# Fitting a nanobody to an Immunity protein 40 domain

How does a binder cover a surface where greasy and charged side chains sit side by side? Burying the first is favorable, while burying the second costs energy unless polar partners replace the lost water. This site, built mainly of strands and loops, mixes both kinds. It belongs to an Immunity protein 40 domain-containing protein from Bacteroidales.

Target sequence: MLTGFIASLCLSSKKSKSDRTLKSVSLELLGVNGFAYPRKEALKIANRYFNSNKSILGGDVYKLVNGRIESTSDSWYCDRKVSESSYDYVVRSYHIAYDYIRDYPDKANTFFSIVIEQIEDEI

Starting nanobody (VHH): QVQLQESGGGLVQAGGSLRLSCAASGNIYRIYSMGWYRQAPGKEREFVASISSGGSTDYADSVKGRFTISRDNAKNTVYLQMNSLKPEDTAVYYCAVRAVGRSSGGLARRYWGQGTQVTVSS

The two are predicted to dock like this:
């Protein structure tokens, strides 16, 4: 089965317009094809990556100000160590990402992007 | 999408110094790490040094104390200052960059340069 609809796994709200909260914010205004997520959804995404044996290279923190997404310049990064096995890296990078997102100062307008490492080489 | 341009290789006498440079360009959203690898004739490519976007560095034991990696974030350029060069350092040196291009969204990719020859004679 194809897994090309990754973004569709993060969609859906059944509530009325007056009760709606943002599940994600597009980063296209910053010139990036991707999304940022509020804390709760970002933690779920980190868990999904961990459960899929995907390492989390890092991520970035954004805020929504007057309807516009802006970078805070806050970020985290976790590179694989020279002697680290792939499994150990998956575990360590998950914990670093999870703890960072969980402990980030609480603000209602804060959104997180999560970056995984893709193995393909491209020129 | 992302292009790497290496420079600074050449021939040098043992004990001498060289400075390698590698500039990354193209449709880049964020560079997460930059580094250097090398490959001598008949050997496997080996790690030399890396530097993260936050400035954290890592070095192979064989070059610690002699090589210094640095980066210029404004130019998306990584440097390798190689001092006290030994004949054993002779190799093709490759720049490697882990980056997210603007079209790829939350996916980092590793990009490689074409390599630059460093030859250390006695």
């Amino acid at each position: 089965m194809l897994t090309g609809f990754i973004a569709s796994l993060c969609l859906s709200s059944k509530k009325s317009k007056s009760d709606r909260t943002l599940k994600s914010v597009s980063l296209e205004l910053l010139g990036v094809n991707g999304f940022a997520y509020p804390r709760k959804e970002a933690l779920k995404i980190a868990n999904r990556y961990f459960n899929s044996n995907k390492s989390i290279l890092g991520g970035d923190v954004y805020k929504l100000v007057n309807g516009r997404i802006e970078s805070t310049s806050d970020s985290w990064y976790c590179d694989r160590k020279v002697s680290e096995s792939s499994y150990d890296y998956v575990v360590r990078s998950y914990h670093i990402a999870y703890d960072y997102i969980r402990d980030y100062p609480d603000k209602a307008n804060t959104f997180f992007s999560i970056v995984i490492e893709q193995i393909e080489d491209e020129i | 999408q992302v292009q790497l341009q290496e420079s600074g290789g050449g021939l040098v006498q043992a004990g001498g110094s060289l400075r390698l440079s590698c500039a990354a360009s193209g449709n880049i959203y964020r560079i997460y790490s930059m580094g250097w690898y090398r490959q001598a004739p008949g050997k496997e490519r080996e790690f030399v040094a890396s530097i993260s976007s936050g400035g954290s560095t890592d070095y192979a034991d064989s070059v610690k104390g002699r090589f210094t990696i640095s980066r210029d974030n404004a130019k998306n350029t990584v440097y390798l200052q190689m001092n006290s060069l030994k004949p054993e350092d002779t190799a093709v040196y490759y720049c490697a960059v882990r980056a997210v291009g603007r079209s790829s969204g939350g996916l980092a990719r590793r990009y490689w340069g074409q390599g630059t020859q460093v030859t250390v004679s006695s």

All structures here are models, and their implications for binding are estimates that no experiment has checked. Numbering is sequential along each chain, without antibody conventions. Each variant is built on and compared with the baseline, the best design so far. The starting baseline has no reliable placement on the target.

## Arg110Thr

Binder Arg110, in CDR3, has no dependable contacts to assess. Is threonine here positive, negative or null for affinity?

Prediction: null, most likely. The variant also lacks a trustworthy pose, so it teaches little about the position. Arginine stays.

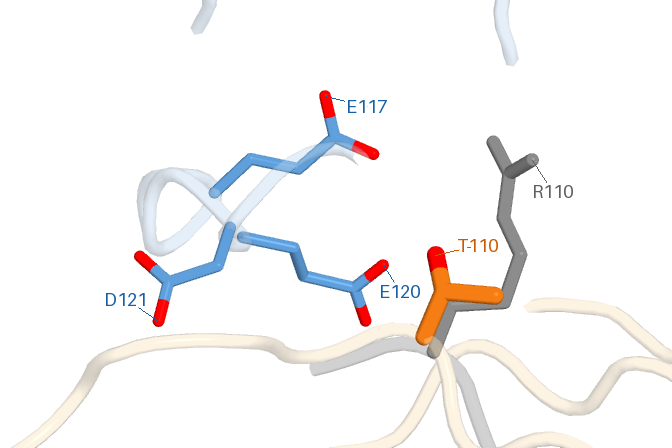
Arg110Thr with target Glu117, Glu120 and Asp121, showing the old side chain in gray, the new in orange and target residues in blue. In every panel, a dashed line is a polar contact in that particular model; only those that persist from model to model count as bonds in the text.

## Tyr32Ile

Binder Tyr32, in CDR1, likewise has no established partners. Is isoleucine affinity-enhancing, affinity-reducing or affinity-neutral?

Prediction: affinity-reducing. The ring or hydroxyl may matter, but with neither design placed reliably, contacts cannot explain the result. Tyrosine stays.

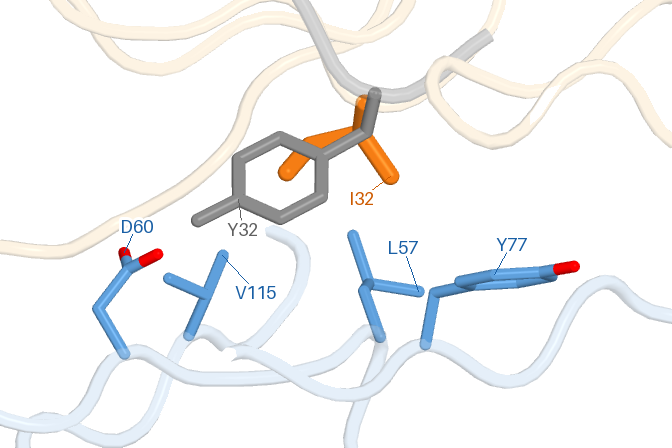
Tyr32Ile with target Leu57, Asp60, Tyr77 and Val115.

## Arg98Leu

Binder Arg98 lies in CDR3 of the still unplaced baseline. With leucine there, does binding go up, go down or stay flat?

Prediction: up. A credible pose emerges, with Leu98 against target Leu57 and Glu117. A compact hydrocarbon probably suits the nonpolar Leu57 better than a long, charged side chain does. This variant becomes the baseline.

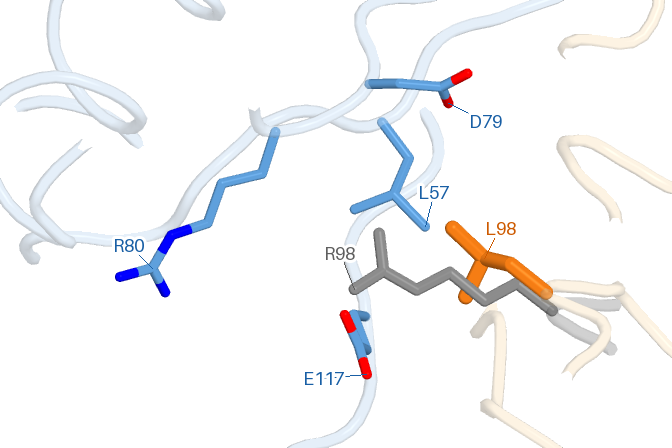
Arg98Leu with target Leu57, Asp79, Arg80 and Glu117.

## Gly101Leu and Ala108Gly

In the binder's CDR3, Gly101 has no consistent partner, while Ala108 forms backbone-to-backbone hydrogen bonds with target Ile116 and Gln118. Are these two substitutions worth making together?

Prediction: probably yes, with a large gain in binding. Leu101 still has no consistent partner and Gly108 keeps the backbone bonds, but the pose shifts. Binder Tyr32 now hydrogen-bonds to the backbone of target Gly59, and binder Ser33 and Leu98 rest against target Tyr77. Tyr32 leaves target Val115, while binder Gly106 and Arg109 lose hydrogen bonds to target Asn33 and Gln118, respectively.

Removing the methyl may let the loop settle closer, although neither substitution can be credited alone. Both enter the baseline.

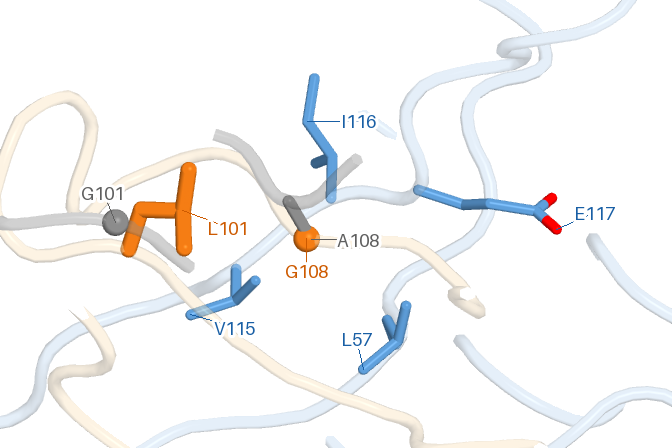
Gly101Leu and Ala108Gly with target Leu57, Val115, Ile116 and Glu117.

## Ser52Thr

Binder Ser52, in CDR2, lies against target Tyr77. Does the extra methyl of threonine compromise binding?

Prediction: yes, binding is compromised. Thr52 touches target Asp79 instead. Binder Tyr32 loses its hydrogen bonds to target Gly59 and Asp60, though it regains Val115, and binder Arg109 recovers its bond to target Gln118. The branch may nudge the nanobody out of its better alignment. Serine stays.

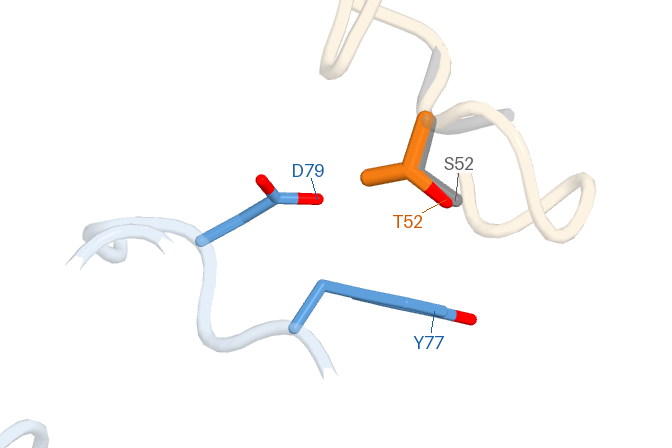
Ser52Thr with target Tyr77 and Asp79, the old binder overlaid on the new pose.

## Ser103Asn

Binder Ser103, in CDR3, makes a backbone hydrogen bond with target Asn33. Which way does binding move with asparagine?

Prediction: it stays about flat. Asn103 only grazes target Asn33, and binder Tyr32 loses its bond to target Gly59. Apparently, not every lost hydrogen bond carries a noticeable cost. The baseline is unchanged.

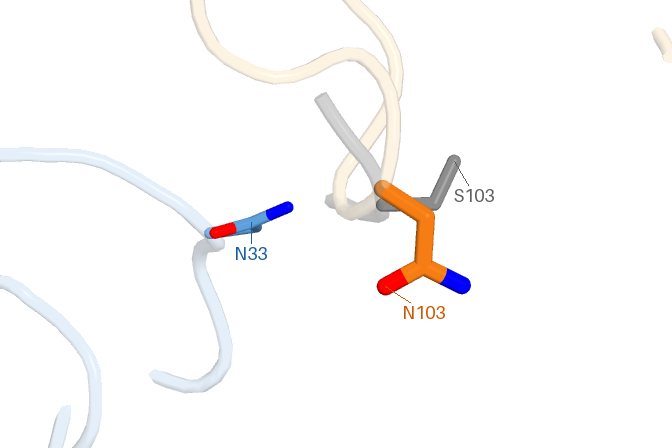
Ser103Asn with target Asn33.

## Tyr29Leu

Binder Tyr29, in CDR1, rests on target Val32 and hydrogen-bonds to target Tyr62. Would you rate leucine positive, negative or null for affinity?

Prediction: strongly negative, most likely. The variant has no reliable pose. Leucine offers nonpolar surface but lacks the reach and hydroxyl that presumably let tyrosine engage both partners. Tyrosine stays.

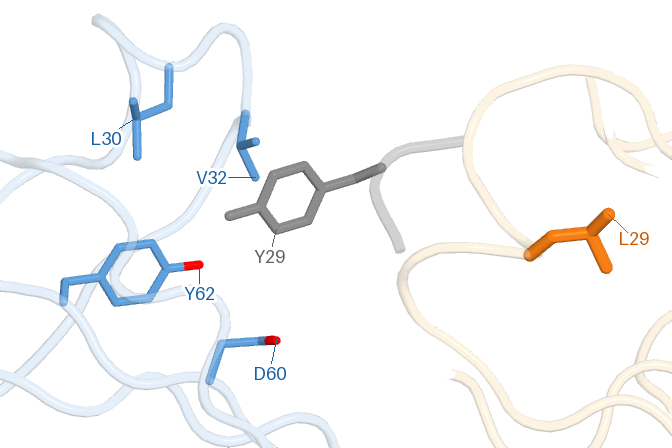
Tyr29Leu overlaid on the earlier pose, with target Leu30, Val32, Asp60 and Tyr62.

## Leu98Tyr

Binder Leu98 now sits against target Leu57, Tyr77 and Asp79. Does tyrosine enhance affinity, reduce it or leave it alone?

Prediction: sharply affinity-reducing. Tyr98 instead touches and hydrogen-bonds to target Glu117. Binder Tyr32 loses its Gly59 bond and Asp60 packing, and binder Ser33 leaves target Tyr77. New contacts from binder Tyr32 and Phe47 to target Val115 and Val82, respectively, do not compensate. Like arginine, tyrosine may be too long and polar for this spot. Leucine stays.

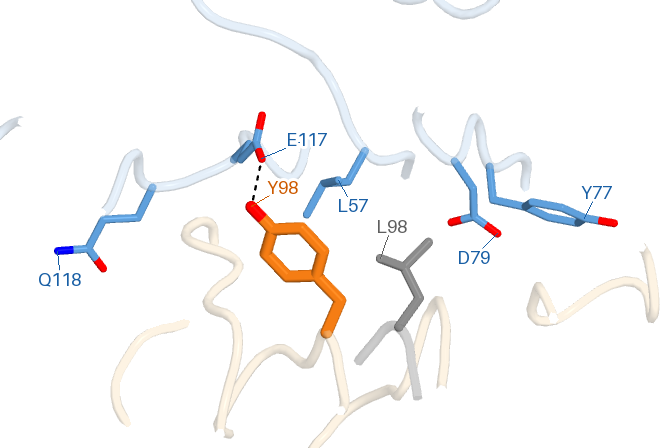
Leu98Tyr with target Leu57, Tyr77, Asp79, Glu117 and Gln118.

## Gly108Arg

Binder Gly108 pairs its backbone with target Ile116 and Gln118. Up, down or flat: how does arginine affect binding?

Prediction: far down. The model no longer places the nanobody with confidence. Arginine has the same backbone bonding groups, so the likelier problem is finding room for its side chain. Glycine stays.

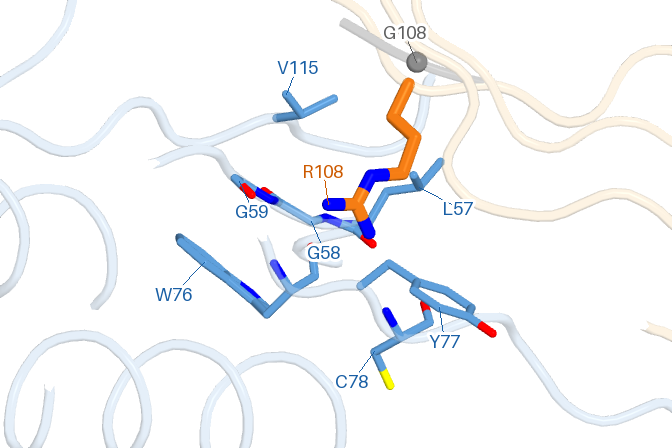
Gly108Arg overlaid on the earlier pose, with target Leu57, Gly58, Gly59, Trp76, Tyr77, Cys78 and Val115.

## Tyr32Leu

In this baseline, binder Tyr32 covers target Leu57, Gly58, Asp60, Ser75 and Tyr77, and hydrogen-bonds to Asp60 and the Gly59 backbone. Is leucine worth it?

Prediction: probably not, as binding falls. Leu32 reaches only target Leu57. Binder Ser33 and Leu98 lose target Tyr77, and Leu98 also loses Asp79, although binder Phe47 picks up target Val82. Together with the earlier isoleucine result, this suggests that an aliphatic group cannot replace the broad ring and its hydroxyl. Tyrosine stays.

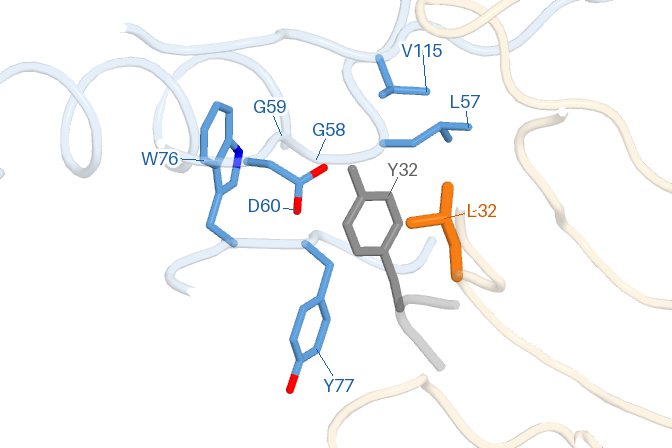
Tyr32Leu with target Leu57, Gly58, Gly59, Asp60, Trp76, Tyr77 and Val115.

## Gly106Val and Leu107Phe

In the binder's CDR3, Gly106 shares a backbone hydrogen bond with target Ile116, and Leu107 leans on that same residue. Does enlarging both compromise binding?

Prediction: yes, severely. Val106 keeps the bond, and Phe107 touches target Gln118 as well as Ile116. However, binder Tyr32 loses its packing on target Asp60, and binder Arg110 loses a hydrogen bond to the target Arg80 backbone. Added bulk may distort the loop, but the pair cannot show which substitution is responsible. Neither is kept.

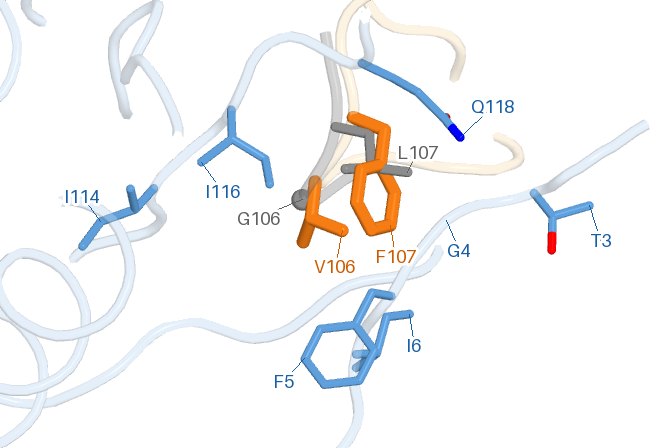
Gly106Val and Leu107Phe with target Phe5, Ile6, Ile114, Ile116 and Gln118.

## Gly108Phe

Binder Gly108 still makes its backbone bonds to target Ile116 and Gln118. In which direction does binding move with phenylalanine?

Prediction: steeply downward. Again there is no dependable pose. An uncharged ring fails as arginine does, which points toward crowding rather than charge. Glycine stays.

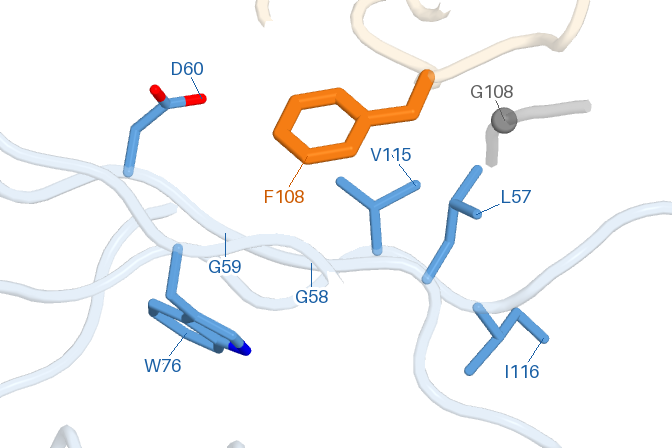
Gly108Phe with target Leu57, Gly58, Gly59, Asp60, Trp76, Val115 and Ile116.

## Arg110Lys

Binder Arg110 now forms a salt bridge with target Asp79 and a hydrogen bond to the target Arg80 backbone. Is lysine positive, negative or null for affinity?

Prediction: positive, most likely. Lys110 keeps the salt bridge and gives up the backbone bond, so the contacts alone do not explain the gain. Its smaller charged tip may fit more easily. The earlier threonine result, from a design without a reliable pose, does not test this idea. Lysine joins the baseline.

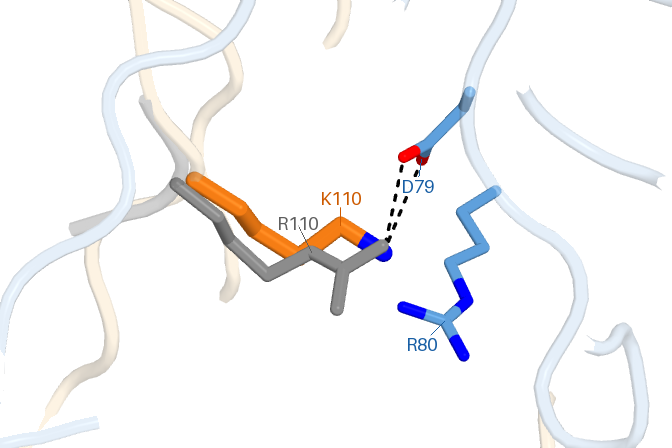
Arg110Lys with target Asp79 and Arg80.

## Gly108Asn

Binder Gly108 remains paired with the backbone of target Ile116 and Gln118. Is the modestly sized, polar asparagine affinity-enhancing, affinity-reducing or affinity-neutral?

Prediction: strongly affinity-reducing. The pose becomes uncertain once more. Charged, aromatic and polar replacements all fare badly, whereas alanine earlier allows the backbone pairing. There is probably little room here, or the loop needs a shape that glycine adopts most easily. Glycine stays.

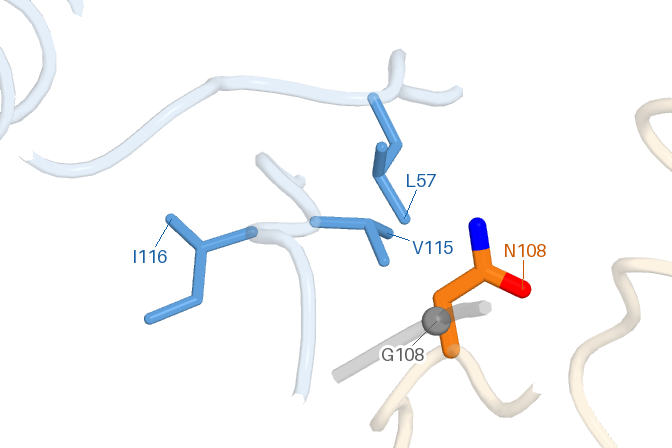
Gly108Asn with target Leu57, Val115 and Ile116.

## Gly106Asp

Binder Gly106 hydrogen-bonds to target Ile116, backbone to backbone. With aspartate, is binding up, down or flat?

Prediction: far down. The bond survives, but binder Tyr32 loses its packing on target Gly59 and Asp60 and its hydrogen bond to Gly59. The valine-containing pair also disturbs Tyr32, so a side chain at 106 may shift how the whole nanobody sits. Glycine stays.

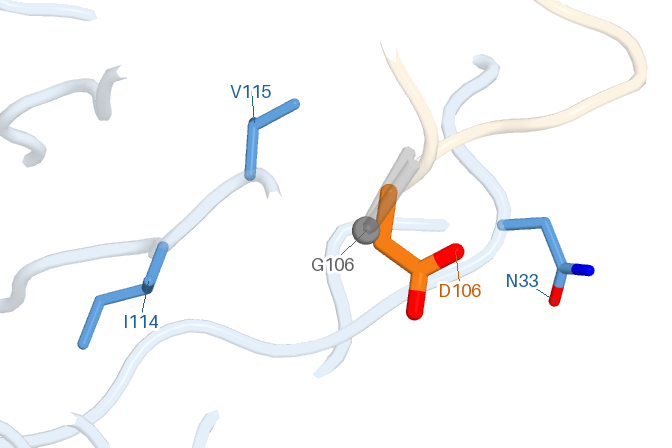
Gly106Asp with target Asn33, Ile114 and Val115.

## What does this target want from a binder?

The best design carries Arg98Leu, Gly101Leu, Ala108Gly and Arg110Lys. It has a confidently modelled interface and is predicted to bind far better than the start.

Final nanobody: QVQLQESGGGLVQAGGSLRLSCAASGNIYRIYSMGWYRQAPGKEREFVASISSGGSTDYADSVKGRFTISRDNAKNTVYLQMNSLKPEDTAVYYCAVLAVLRSSGGLGRKYWGQGTQVTVSS

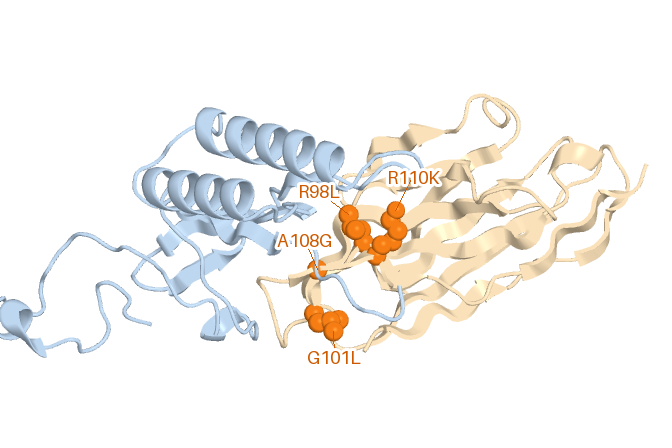
The final complex, with the target pale blue, the binder pale orange and the side chains that differ from the start as orange spheres.

The predictions favor a CDR3 that lies backbone to backbone with target Ile116 and Gln118, with glycine at binder positions 106 and 108 and Leu107 between them. They also favor compact, nonpolar Leu98 against target Leu57 and Tyr77, and Lys110 opposite target Asp79. Leu101 makes no lasting contact, and its own contribution is unknown.

In CDR1, they favor tyrosines that both pack and hydrogen-bond: Tyr29 at target Val32 and Tyr62, and Tyr32 across target Leu57 through Asp60, Tyr77 and Val115. In CDR2, the small Ser52 suits target Tyr77. Binder Arg30 adds a salt bridge to target Asp60, though no variant tests it.

The predictions argue against aliphatic replacements for those tyrosines, a branch at 52, a long polar residue at 98, and added bulk at 106 or 108. Above all, they favor judging the whole interface, since a substitution can keep or add a local contact while disturbing others farther away.